# Mutating a nanobody against a DUF4440 protein

The target is a DUF4440 domain-containing protein from Pseudomonadota.

Target sequence: MNARFVNSWTTGWRRVDLATVLDLIADDAIFMVAGRPPFDKAAFAAASRDANAGGGPAPTIDGRYRIDELRVLGDWAYMRNFLEIEATPPGGETIRRSGHTLTIFRKADGRWRLVRDANLVTLAH

Starting nanobody, numbered sequentially along the chain: QVQLVETGGGLVQPGGSLRLSCAASGFNFEWYLAGWARQVPGKGLEWVSYIDSDGTTKYQDSVKGRFTISRDNAKSTVYLQMNSLKPEDTAVYYCATLGEDGFGPYYSMSWGQGTQVTVSS

All structures and binding effects described here are computed, and however plausible, none has been measured.

## 1. Y106E and Y107I

What happens when two tyrosines in the binder's CDR3 loop become glutamate and isoleucine? The starting design has no reliable placement on the target, so their contacts are unknown.

The variant ranks lower, and the start remains the running best. Its placement is also uncertain, leaving no contacts to explain the result.

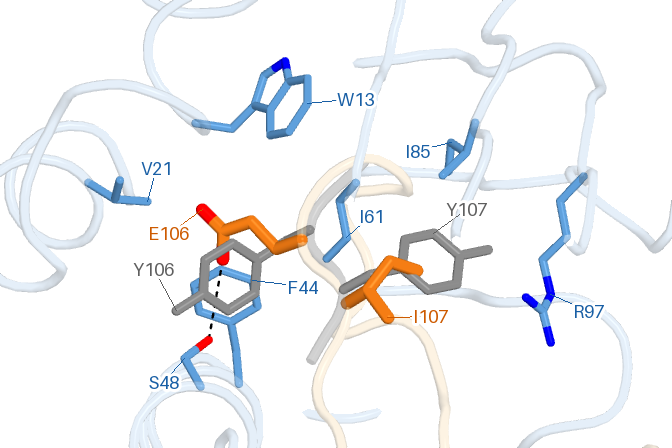
Y106E and Y107I near target W13, F44 and R97, with old side chains gray, new ones orange and target residues blue. These views use one predicted model apiece and draw its polar contacts as dashes; the discussion ignores those that don't recur across predictions.

## 2. P105T

What does threonine do in place of CDR3's P105, whose contacts are likewise unknown?

The predicted effect is positive, and P105T is carried forward. The binder now takes a defined position, with T105 against target W13. Removing proline's backbone constraint may let the loop fit the site.

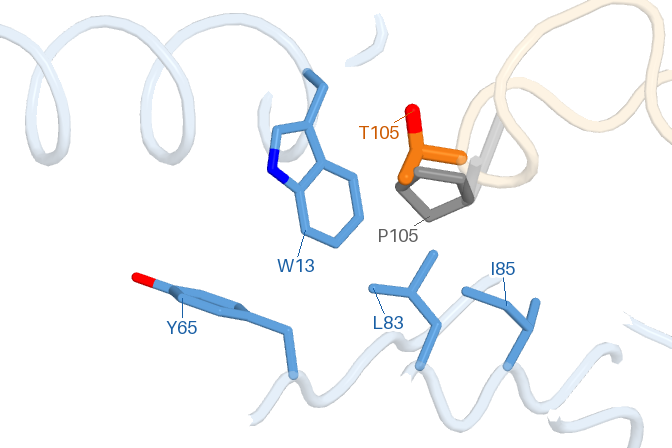
P105T beside target W13, Y65, L83 and I85.

## 3. F103E and M109F

How do a new charge and a new ring affect CDR3? Binder F103 lies against target W9, V21, F31, F44, L114 and D117. Binder M109 touches target P59, P89 and P90 and shares a backbone hydrogen bond with N52.

The pair is inferior to the running best by the score, and can no longer be placed reliably. Burying a charge in a largely hydrophobic pocket is a likely cost, though neither mutation is tested alone.

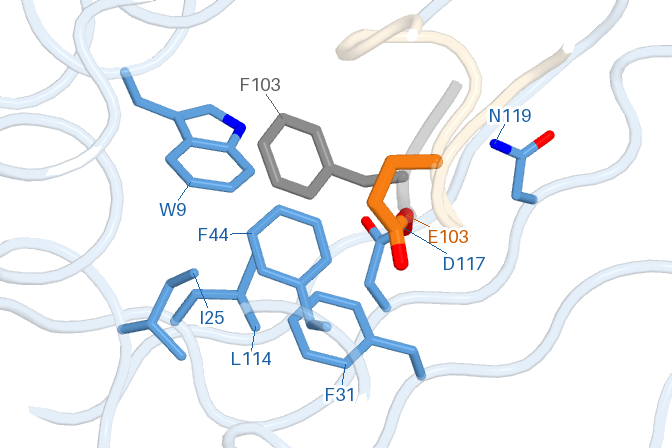
F103E among target W9, F31, F44 and D117.

## 4. S110L

Does a larger side chain matter at CDR3's S110, which only grazes target A53?

The rank is essentially unchanged, so serine stays. L110 merely brushes target A51 and G54, suggesting a peripheral position with little surface to bury.

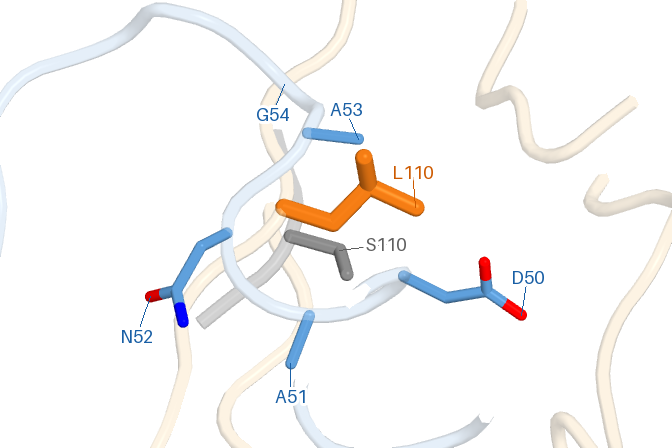
S110L beside target residues D50 to G54.

## 5. W31Y

In CDR1, binder W31 rests on target R36 and P37. How does tyrosine compare?

W31Y is predicted to impair binding and is dropped. The binder's position becomes uncertain. Tryptophan's broad ring system may cover the arginine and proline in a way a single ring cannot.

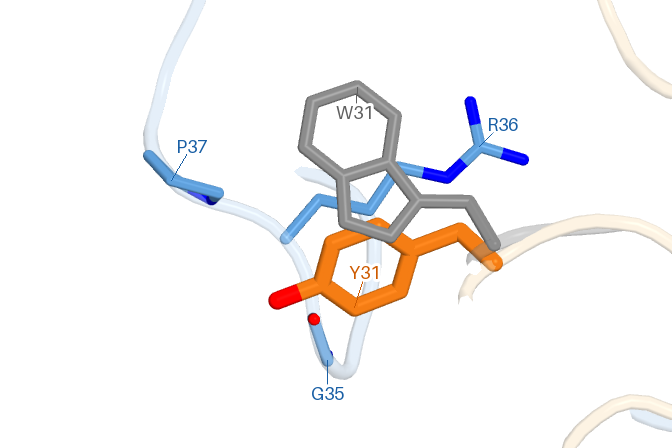
W31Y, laid onto the running best's pose, near target G35, R36 and P37.

## 6. E100D

What follows from shortening CDR3's E100, which hydrogen-bonds to target N119 and, through its backbone, to R36?

The predicted effect is neutral, and E100 stays. D100 forms salt bridges with target R36 and R97, but other contacts disappear, including binder M109's hydrogen bond with target N52. The gains and losses may cancel.

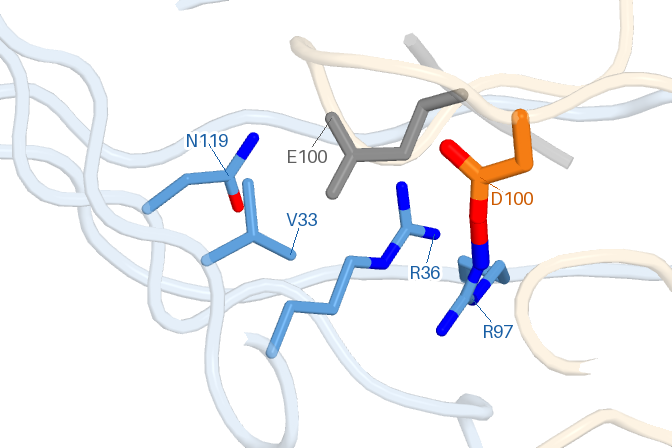
E100D with target V33, R36, R97 and N119.

## 7. L98Q and F103I

CDR3's L98 leans on target P59, while F103 occupies the pocket around target W9, F31 and F44. What if they become glutamine and isoleucine?

This variant ranks far below the running best and has no dependable placement. Added polarity at 98 or altered shape at 103 could disturb hydrophobic packing, but this step cannot separate them.

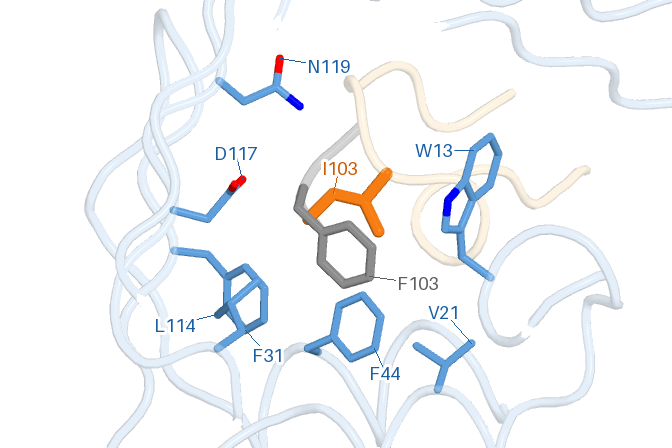
F103I, laid onto the running best's pose, near target W13, F31 and F44.

## 8. D101N

CDR3's D101 touches target A47. What does its uncharged counterpart do there?

D101N is expected to help and joins the running best. N101 contacts target A47 and S48 and hydrogen-bonds to the A47 backbone, while binder K58 gains a salt bridge with target E93. The amide may suit this helix because, unlike a carboxylate, it can donate a hydrogen bond and has no charge to bury.

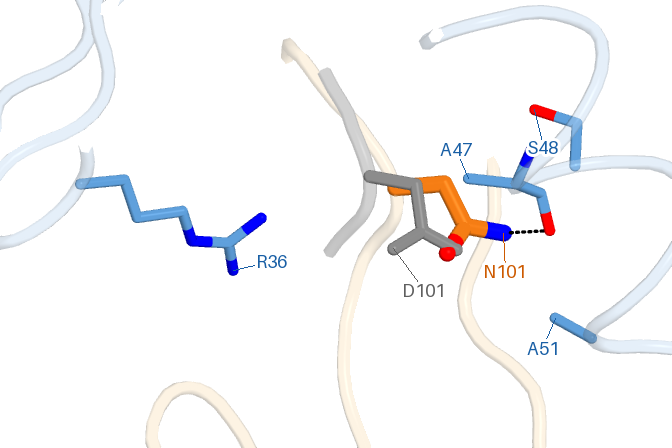
D101N near target R36, A47, S48 and A51.

## 9. W31F

How does phenylalanine fare where binder W31 meets target R36 and P37?

The predicted effect is strongly negative, so W31 stays. As with tyrosine, the binding position becomes uncertain, which suggests that an aromatic ring alone is insufficient and the larger indole matters.

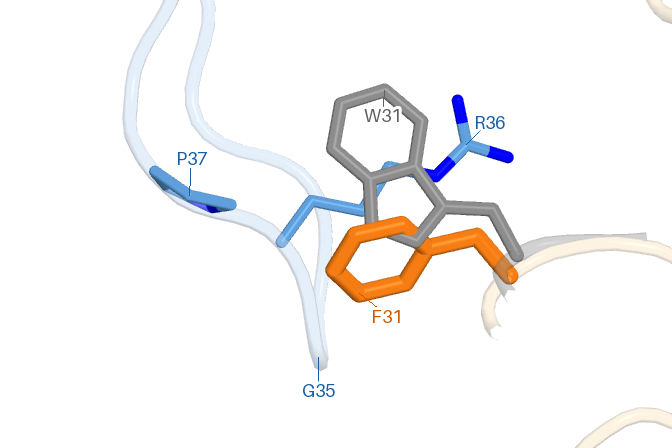
W31F, laid onto the running best's pose, beside target G35, R36 and P37.

## 10. W31Y and Y106N

What happens when CDR1 and CDR3 change together? Binder W31 covers target R36 and P37. Binder Y106 touches target L18, V21, F44 and S48 and hydrogen-bonds to the backbones of V16 and L18.

The combination ranks lower and is set aside. Y31 meets target G35 instead, and N106 only skims target F44 and S48. Since W31Y alone is unfavorable in step 5, the decline need not come from Y106N.

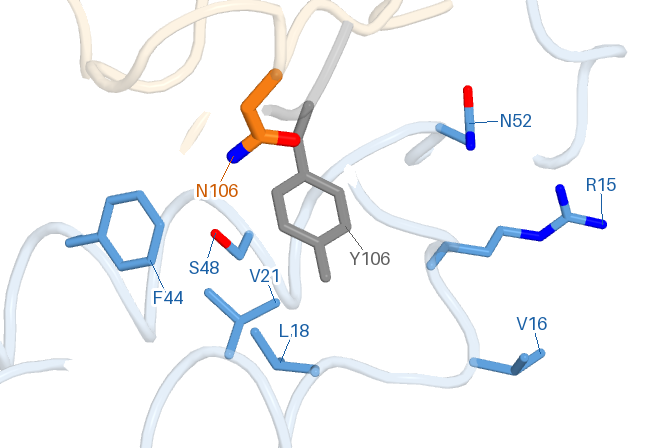
Y106N near target V16, L18, V21, F44 and S48.

## 11. F103L and Y106Q

What comes of replacing two CDR3 rings? Binder F103 contacts target W9, V21, I25, F31, F44 and D117, while Y106 reaches target V16, L18, V21, F44 and S48.

The variant is far superior by the score, and both mutations are carried forward. L103 retains target W9, F31, F44 and D117, Q106 rests on F44, and binder W47 gains contact with target G91. The mutated residues touch less of the target, so their contacts do not readily explain the gain. Smaller side chains may seat the loop more comfortably, but neither mutation can be credited alone.

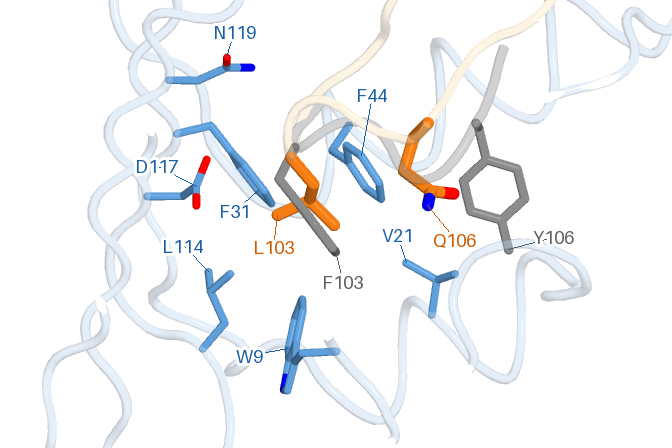
F103L and Y106Q with target W9, V21, F31, F44 and D117.

## 12. L103I and T105D

Binder L103 sits against target W9, F31, F44 and D117, and T105 against target W13 and Y65. How do isoleucine and aspartate compare?

Together they are expected to hurt, and neither is kept. I103 loses target D117. D105 touches target G12 and hydrogen-bonds to Y65 and the W13 backbone, while binder Q106 loses target F44. The new bonds may not repay the cost of burying a charge, or isoleucine's branching may fit poorly.

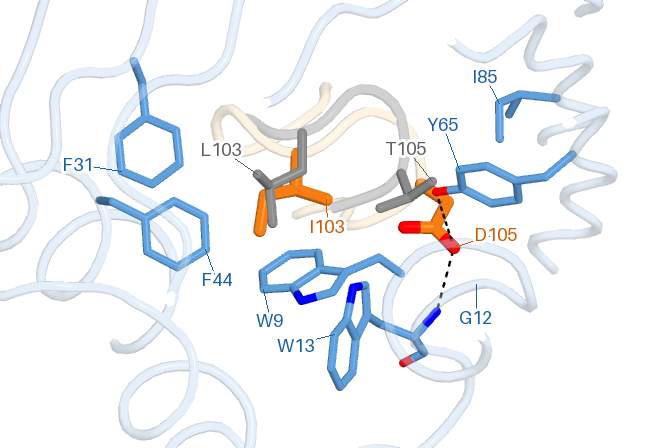
L103I and T105D near target W9, W13, F31, F44 and Y65.

## 13. L98Q

What does glutamine do on its own in place of binder L98, which leans on target P59?

It is predicted to impair binding greatly, so leucine stays. Q98 hydrogen-bonds to target R97, but the P59 contact goes, as do binder W47's hydrogen bonds to the backbones of target P90 and G91. Hydrophobic packing at 98 may help hold the binder's framework against the target.

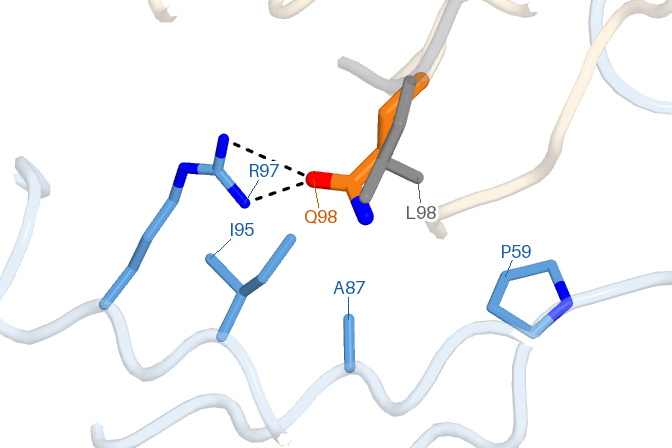
L98Q among target P59, A87, I95 and R97.

## 14. D52W

In CDR2, binder D52 forms a salt bridge with target R97 and touches L123. What if it becomes a bulky aromatic residue?

The two designs rank about equally, and D52 is retained. W52 lies against target I95 and L123, while binder Y107 gains a hydrogen bond to target R97. These contacts may offset the lost salt bridge.

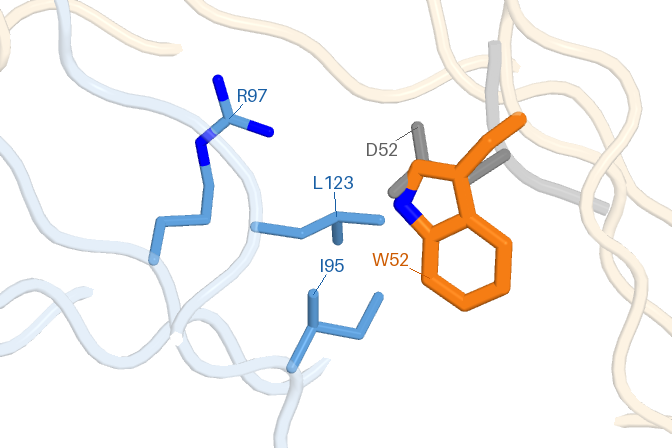
D52W beside target I95, R97 and L123.

## 15. T105M

How does a longer, nonpolar side chain perform where binder T105 meets target W13 and Y65?

T105M ranks lower and is not kept. M105 preserves those contacts and also reaches target L83 and I85, while binder D52 loses target L123. The contacts offer no clear explanation, though the extra bulk may shift the binder.

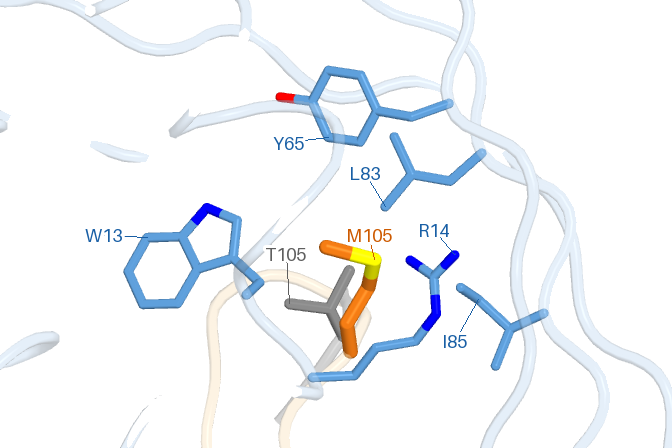
T105M with target W13, Y65, L83 and I85.

## 16. N101D

Binder N101 now touches target A47 without its earlier hydrogen bond. What does restoring aspartate do in this setting?

The predicted effect is negative, so N101 stays. D101 contacts target F44 instead. Binder E100 gains a salt bridge with target R36, but binder W31 and W47 both lose contacts. Together with step 8, this suggests that the neutral side chain is preferred even without that hydrogen bond.

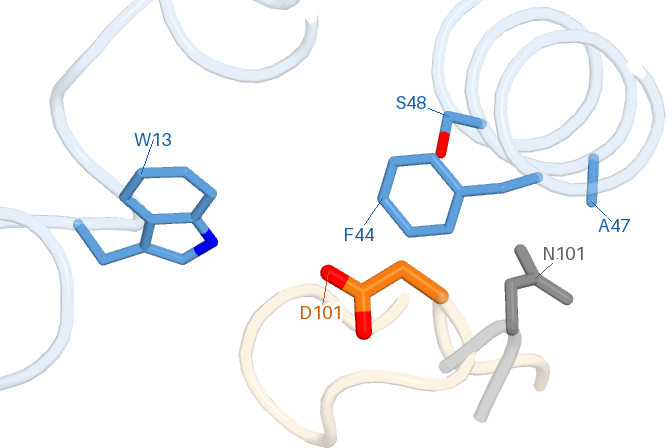
N101D near target W13, F44, A47 and S48.

## What the predictions favor

The best design overall carries D101N, F103L, P105T and Y106Q. It ranks far higher than the start, although its interface is predicted with only moderate confidence.

Final sequence: QVQLVETGGGLVQPGGSLRLSCAASGFNFEWYLAGWARQVPGKGLEWVSYIDSDGTTKYQDSVKGRFTISRDNAKSTVYLQMNSLKPEDTAVYYCATLGENGLGTQYSMSWGQGTQVTVSS

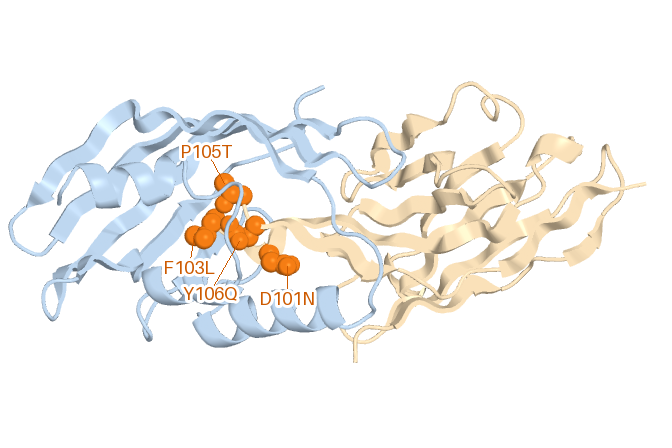
The final complex, with the target pale blue, the binder pale orange and side chains that differ from the start as orange spheres.

CDR3 carries much of the modelled interface. The predictions favor leucine at binder position 103, in the pocket of target W9, F31 and F44, when paired with glutamine at 106. They also favor hydrophobic L98 against target P59, a neutral amide at 101 beside target A47, and small, uncharged threonine at 105 against target W13 and Y65.

Outside that loop, tryptophan is preferred at binder position 31, over target R36 and P37. Framework W47 meets the target's P89 to G92 loop, and binder Y107, M109 and W111 add further packing, though none of these is mutated alone. Binder positions 52, 100 and 110 tolerate the substitutions tried without benefit.

The predictions argue against smaller rings at 31, glutamine at 98, aspartate at 101, and proline or methionine at 105. Glutamate or isoleucine at 103 and aspartate at 105 are also suspect, but appear only in paired mutations. On this target, added contacts or hydrogen bonds do not by themselves improve predicted binding.